Designing a minibinder against the RNA-binding protein Hfq

Hfq is a bacterial protein that helps small regulatory RNAs pair with messenger RNAs. The site considered here spanned part of a helix and the neighbouring strands, where aromatic and aliphatic side chains lay among charged ones.

Target sequence: MPAEKTQNVQDVFLNYIRKNKAPVTIFLVNGVKLQGIVTWFDNFSLLLRRDGHTQLVYKHAISTIMPASPVQLFEPTKEEVEA

Starting binder, a helical design of 84 residues: MTREELYARFLAFLETQGGVSPEFAEEMRRDFQEQIAGFFVIDGDNPSDEEVAEFIEFIKVKTKALAAEYRRERRGGRKGGANQ

Backbone model:
């Protein structure tokens, strides 16, 4: 069973906020808060845009990502989207 | 901008990051190819100019940060850089 490219909840969540340009607050494990828009991410990091500047944030430094508006969980789906 | 143009743009940008090894460059290129395969499939074969610009900015920021860390390690290794 190839375990690669499985769709997971984190990726679904991040793609939702990225595609909708939803403002988020990112809480870092060191107590810092960052606010902005996630423009891209990969397995280990994301790019946060705020006030015309961009910042690379490593996922292991993140405690919580809180969207400014309630995120409607997409349907927990039986759709295996074959890309 | 096409996928081929993205590859060429990234390779040119990577070459401006002097002081990195060919192994570092190849690792970054492989990561870029994997990211295109993953995210452009989700966004479609013909992403908008804005989506492409955001992706390019992510890759440049990430590559620049990693290249800077790579150079620091080489200096630190030479000087026994225990000082952070």
């Amino acid at each position: 069973m190839p375990a690669e490219k499985t769709q997971n909840v984190q990726d679904v969540f991040l793609n939702y906020i990225r595609k909708n340009k939803a403002p988020v607050t990112i809480f870092l494990v060191n107590g810092v808060k960052l606010q902005g828009i996630v423009t891209w991410f990969d397995n280990f990091s994301l790019l946060l845009r705020r006030d015309g500047h961009t910042q690379l944030v490593y996922k292991h430094a993140i405690s919580t990502i809180m969207p400014a508006s309630p995120v409607q969980l997409f349907e927990p789906t039986k759709e295996e989207v074959e890309a | 901008m096409t996928r081929e143009e993205l590859y060429a743009r990234f390779l040119a940008f990577l070459e401006t990051q002097g002081g990195v090894s060919p192994e570092f460059a190849e690792e970054m290129r492989r990561d870029f190819q994997e990211q295109i395969a993953g995210f452009f499939v989700i966004d479609g074969d013909n992403p908008s100019d804005e989506e492409v610009a955001e992706f390019i900015e992510f890759i440049k920021v990430k590559t620049k940060a990693l290249a800077a860390e790579y150079r620091r390690e080489r200096r630190g290794g030479r000087k026994g850089g225990a000082n952070q």

All structures and binding effects described here were computed, and none was measured. On the target, the helix presented N15, R18 and K19, a loop carried K21, and the strands supplied residues including T39, W40, D42, L47, R49 and L56. The binder faced them with its second and third helices. Each mutant was made from the current lead, the best design up to that point, and compared with it. Changes always refer to binder residues.

Mutant 1. E57Y replaced a glutamate in the third helix that lay against the target's L47 and hydrogen-bonded to its T54. The thing to know about E57Y is that it was predicted to weaken the interaction, so the starting design remained the lead. No reliable bound arrangement emerged. A bulky, neutral ring may have been a poor substitute for a flexible acid so near the target's R49.

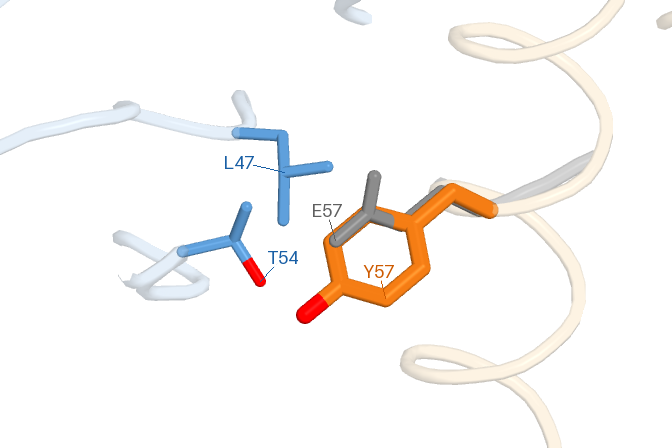
E57Y near the target's L47 and T54, with the mutant laid onto the earlier design's pose; in the close-ups the old side chain is gray, the new one orange and the target's residues blue. Dashes in these pictures mark polar contacts in a single prediction; a bond that most other predictions lack is treated as absent in the text.

Mutant 2. L66H changed a third-helix leucine that only grazed the target's Y58. The prediction classed it as roughly affinity-neutral, and it was not kept. The histidine made no lasting contact, while the binder's E51 gained a salt bridge to the target's R18. The leucine's marginal contact apparently mattered little in this design.

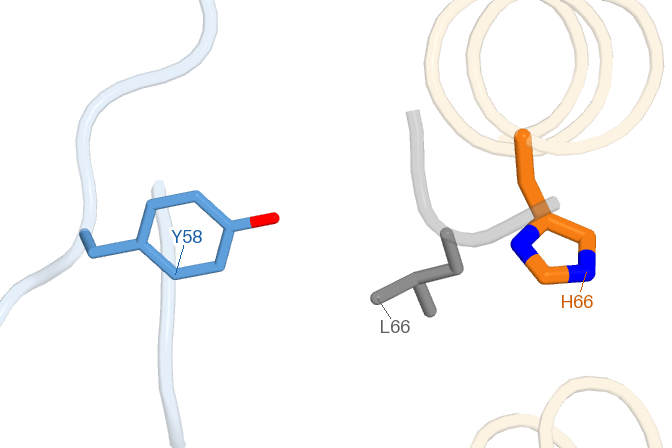
L66H beside the target's Y58.

Mutant 3. E54D shortened a third-helix acid that rested on the target's T39 and formed a salt bridge with its K21. According to the structural model, the change increased binding, and this mutant became the current lead. The aspartate stayed on T39 but gave up K21. In later modelling of this design's descendants, it paired with the target's R49, so the shorter side chain may have held its charge in a more useful place.

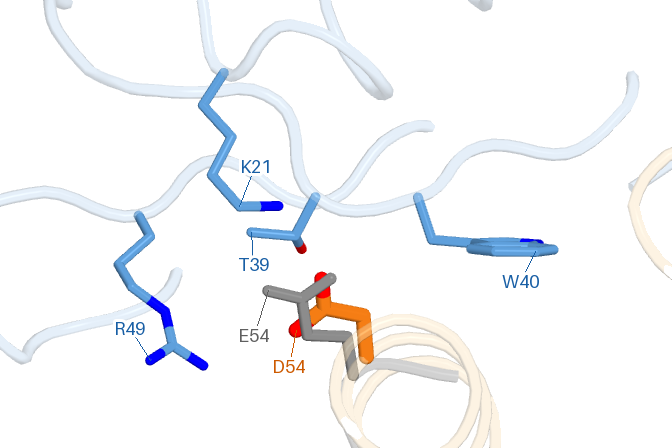
E54D among the target's K21, T39, W40 and R49.

Mutant 4. F58I replaced a third-helix phenylalanine nestled among the target's W40, F41, D42, L46, L47 and L56. It was predicted to weaken the interaction greatly and was discarded. The binder could no longer be placed with confidence. Isoleucine is also hydrophobic, but it is smaller and branches near the backbone, so it probably could not fill the space occupied by the flat ring.

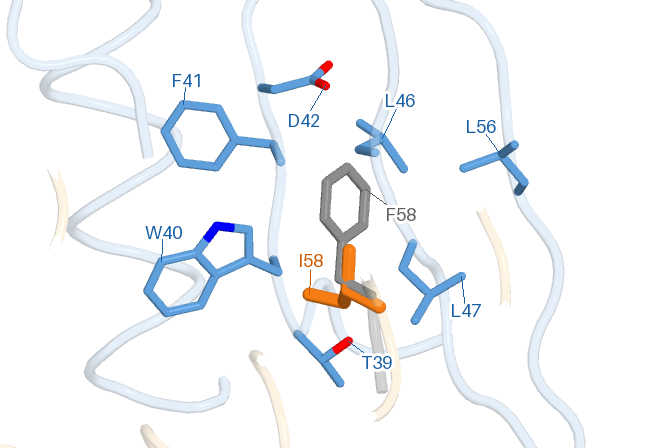
F58I, laid onto the earlier design's pose, with target residues including W40, F41, L46, L47 and L56.

Mutant 5. G38V/F58K changed a second-helix glycine with no regular target contact, along with the same enclosed phenylalanine. The pair was classed as strongly affinity-reducing in the prediction, and the lead stood. Again there was no dependable model of the complex. Putting a charged lysine into a largely hydrophobic patch was a likely cause, although the valine's share could not be separated out.

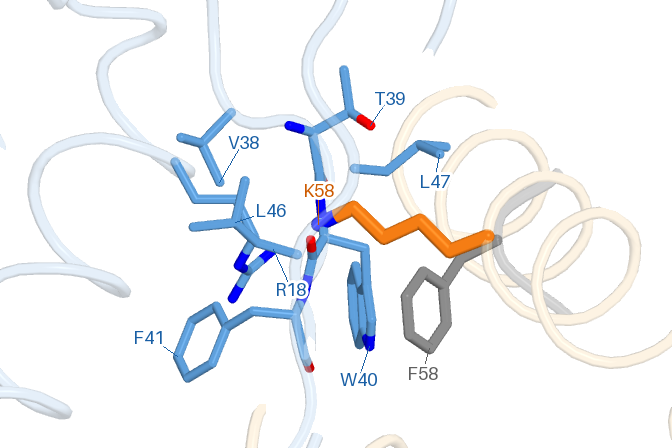
F58K, laid onto the earlier design's pose, with target residues including W40, F41, L46 and L47.

Mutant 6. L66H was tried on the lead carrying D54, in which the leucine had no consistent contact with the target. The model left binding about the same, and the change was not adopted. Histidine found no partner either, as would be expected at the fringe of an interface.

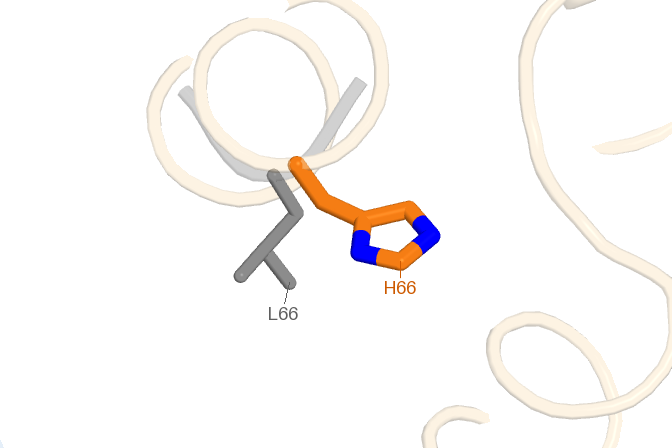
L66H, with no target residue close enough to be drawn.

Mutant 7. V41I/E57R/E69N altered one residue in the second helix and two in the third. The binder's V41 had no steady contact, its E57 lay on the target's L47 and paired with R49, and its E69 just reached the target's Y58. Together the changes weakened the predicted interaction and were dropped. The mutant had no convincing bound position. An arginine facing R49 could have turned attraction into repulsion, but that change was not tested alone.

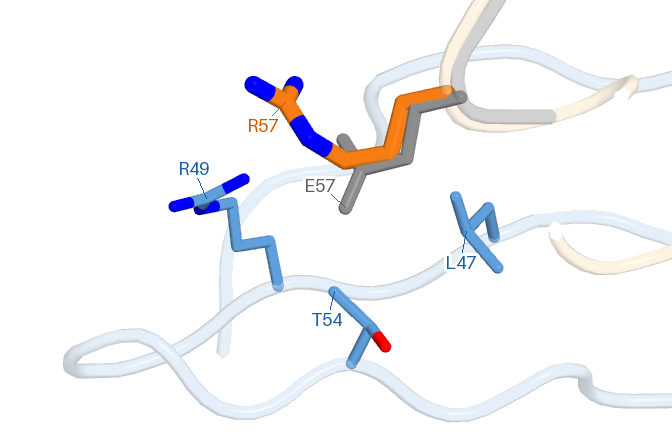
E57R near the target's L47, R49 and T54.

Mutant 8. F39Y added a hydroxyl to a second-helix ring that leaned on the target's W40. Its computed classification was about affinity-neutral, so phenylalanine stayed. The tyrosine made only light contact with the target's D11, W40 and N43. The site seemed to tolerate the hydroxyl without gaining anything from it.

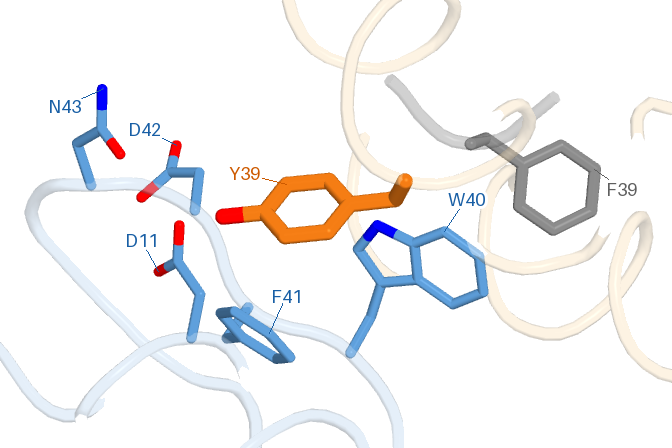
F39Y with the target's D11, W40, F41, D42 and N43, the old binder laid onto the new pose.

Mutant 9. V41F/I42E/F58A changed two second-helix residues that had no stable target contact in the current lead, and the phenylalanine lodged between the target's W40 and its nearby leucines. According to the model, binding decreased sharply, and the mutant was set aside. No trustworthy complex was obtained. Alanine would leave most of the ring's space empty, which fitted the result of F58I, though the other two changes may have contributed.

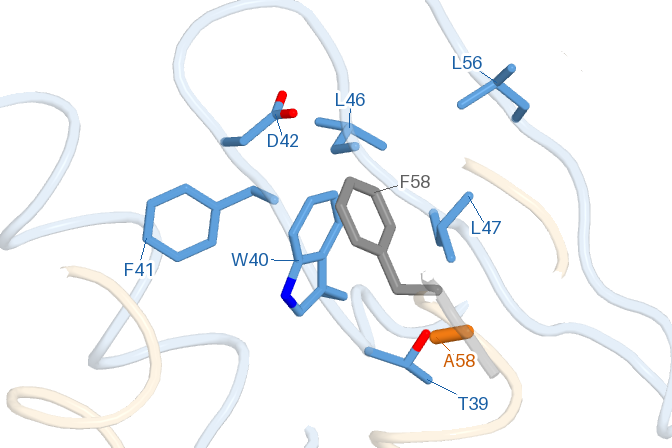
F58A with target residues including W40, F41, L46, L47 and L56.

Mutant 10. K62R exchanged one base for another at a third-helix position that formed a salt bridge with the target's D42. The point to note is that it left the predicted interaction essentially alone, and lysine was retained. Arginine made the same bridge, suggesting that either positive side chain could serve this acid.

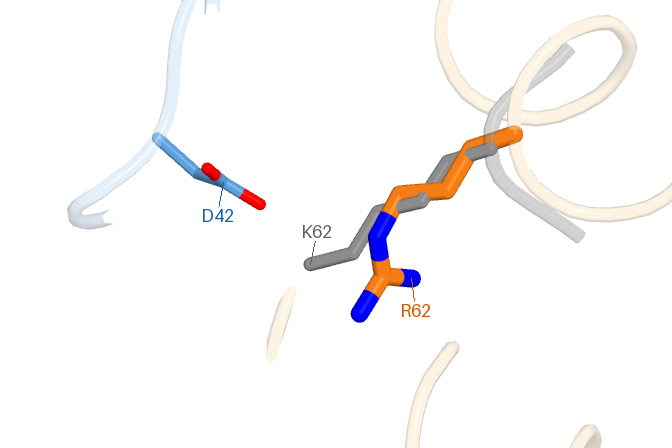
K62R opposite the target's D42.

Mutant 11. R9Y/I42L changed an arginine in the first helix and an isoleucine in the second. Neither held a steady target contact in the current lead, although the isoleucine had touched the target's N15 in the starting design. The prediction classed the pair as strongly affinity-enhancing, and it became the new lead. The binder's L42 now packed against the target's N15 and W40, and its E57 touched and hydrogen-bonded to the target's T54. Y9 made no regular contact. Leucine, which suits a helix and branches farther out, may have reached the surface better, but an indirect effect of the tyrosine could not be excluded.

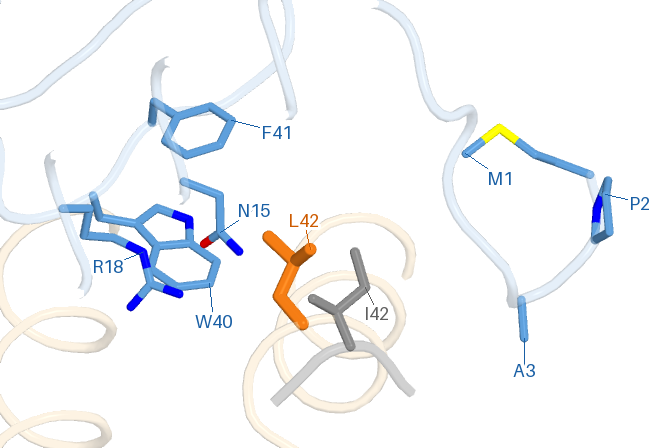
I42L with target residues including N15, R18, W40 and F41.

Mutant 12. F39Y/D43N changed two second-helix residues: the ring on the target's W40, and an aspartate that formed salt bridges with its R18 and K19. Modelled binding fell steeply, and the lead was unchanged. The tyrosine still packed on W40, whereas the asparagine lost the bridges and merely brushed that tryptophan. Since F39Y alone had been about neutral in an earlier lead, the missing negative charge was the likelier cause.

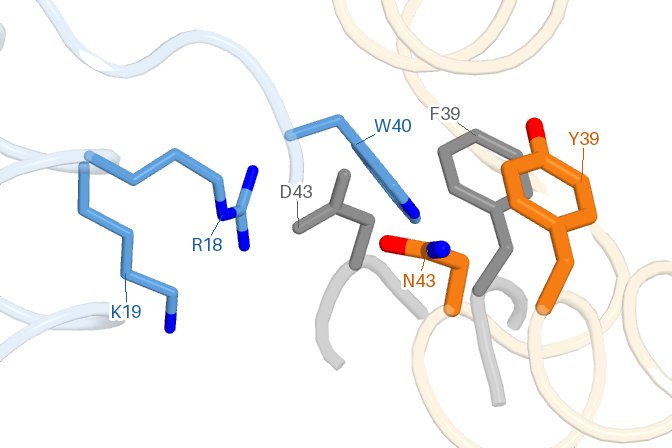
D43N and F39Y with the target's R18, K19 and W40.

Mutant 13. D43E/D54N/F55V lengthened the acid paired with the target's R18 and K19 and changed two third-helix residues. Of these, D54 lay on the target's T39 and bridged to R49, while F55 lay on its W40. The combination was predicted to weaken the interaction and was not carried forward. E43 kept its bridges, N54 and V55 still touched T39 and W40 respectively, and the binder's E51 gained a bridge to R18. The link from position 54 to R49 was gone, however. That loss or the smaller side chain on W40 could have explained the decline.

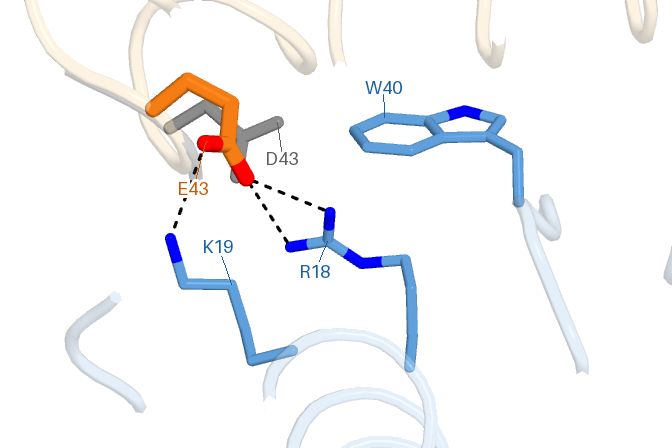
D43E with the target's R18, K19 and W40.

Mutant 14. L66H was made on the lead that now included Y9 and L42, where the leucine lightly touched the target's Y58. Here the computed classification was affinity-reducing, so leucine stayed. The histidine had no steady contact, and the binder shifted on the target. Its Q35 lost the target's D42 and its F39 lost W40, while its D31 gained a hydrogen bond to the target's N43 and its E51 a bridge to R18. The contacts did not explain why this lead shifted, but a change that had been neutral twice evidently depended on its background.

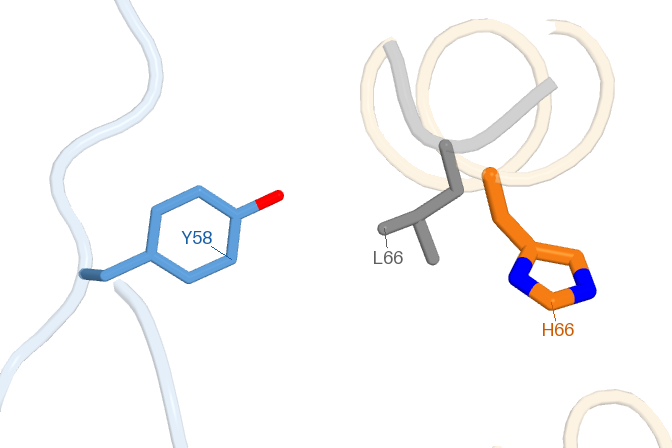
L66H near the target's Y58.

Mutant 15. Q35N/G38Q/K64R shortened a second-helix glutamine that packed against and hydrogen-bonded to the target's D42. It also changed a second-helix glycine and a third-helix lysine, neither in regular contact with the target. The structural model indicated increased binding, and all three changes entered the lead. N35 only skimmed the target's W40 and D42, and Q38 and R64 had no lasting contacts, so the interface offered no clear explanation. Replacing glycine may have steadied the helix, but no change was isolated.

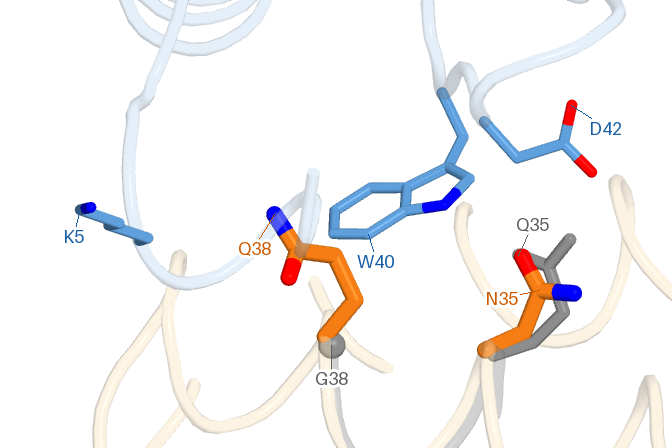
Q35N and G38Q with the target's K5, W40 and D42.

Mutant 16. V41E/I59V/R75A changed one second-helix and two third-helix residues, none of which consistently touched the target. The predicted interaction was left much as it was, and so was the lead. The replacements made no steady contacts either, which probably explained why such different chemistry was tolerated.

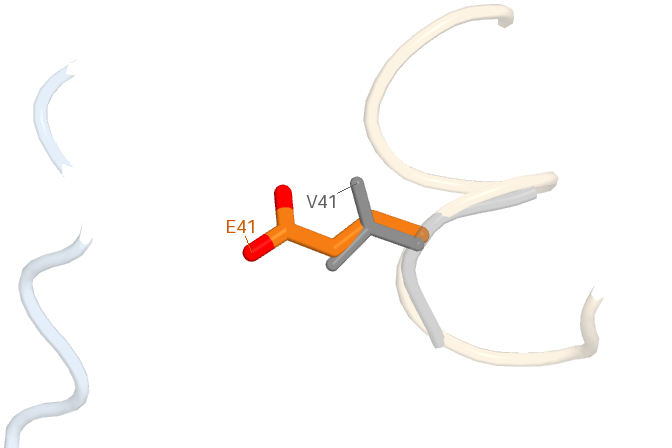
V41E, with no target residue near enough to be drawn.

Mutant 17. N35P/V61A replaced the second-helix asparagine that skimmed the target's W40 and D42, and a third-helix valine packed on its L47. The prediction classed this mutant as strongly affinity-reducing, and it was not kept. P35 had no steady contact, and A61 barely reached the target's L47 and L56. The binder's L42 lost the target's N15, and its D31 no longer sat near the like-charged D42 of the target. Proline may have distorted the helix while alanine thinned the hydrophobic packing; either could have been responsible.

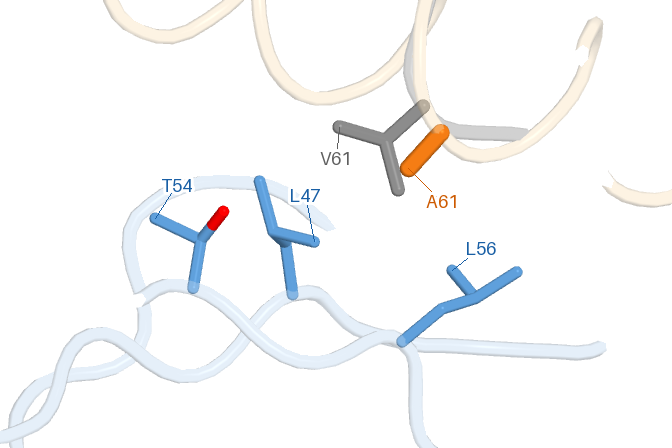
V61A with the target's L47, T54 and L56.

The best design overall was mutant 15, which carried R9Y/Q35N/G38Q/I42L/E54D/K64R. Its interface was modelled with confidence, and its predicted binding was far better than that of the starting design.

Final sequence: MTREELYAYFLAFLETQGGVSPEFAEEMRRDFQENIAQFFVLDGDNPSDEEVADFIEFIKVKTRALAAEYRRERRGGRKGGANQ

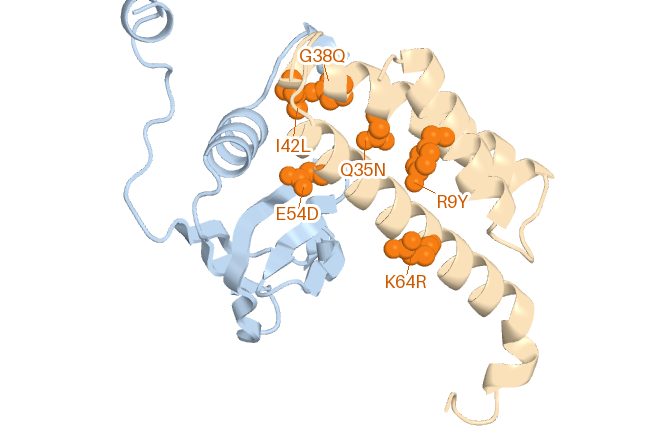
The whole final complex, with the target pale blue, the binder pale orange and the side chains that differ from the start shown as orange spheres.

The predictions favored a hydrophobic centre built on binder F58, whose ring sat among the target's W40, F41, L46, L47 and L56. Around it, the best design placed F39 and F55 on the target's W40, L42 against its N15 and W40, and V61 on its L47. Tyrosine was tolerated at binder position 39.

At the rim, the predictions favored complementary charges: an acid at binder position 43 for the target's R18 and K19, aspartate at 54 and glutamate at 57 for its R49, and lysine or arginine at 62 for its D42. In the final model, binder E50 also paired with the target's K21, and binder E69 hydrogen-bonded to its Y58.

The predictions argued most clearly against replacing the binder's F58 with a smaller or charged side chain, and also against tyrosine at 57 and, in a later lead, histidine at 66. With less certainty, because the changes came in groups, they disfavored removing the negative charge at 43 or 54, reversing it at 57, shrinking 55 or 61, and putting proline into the second helix.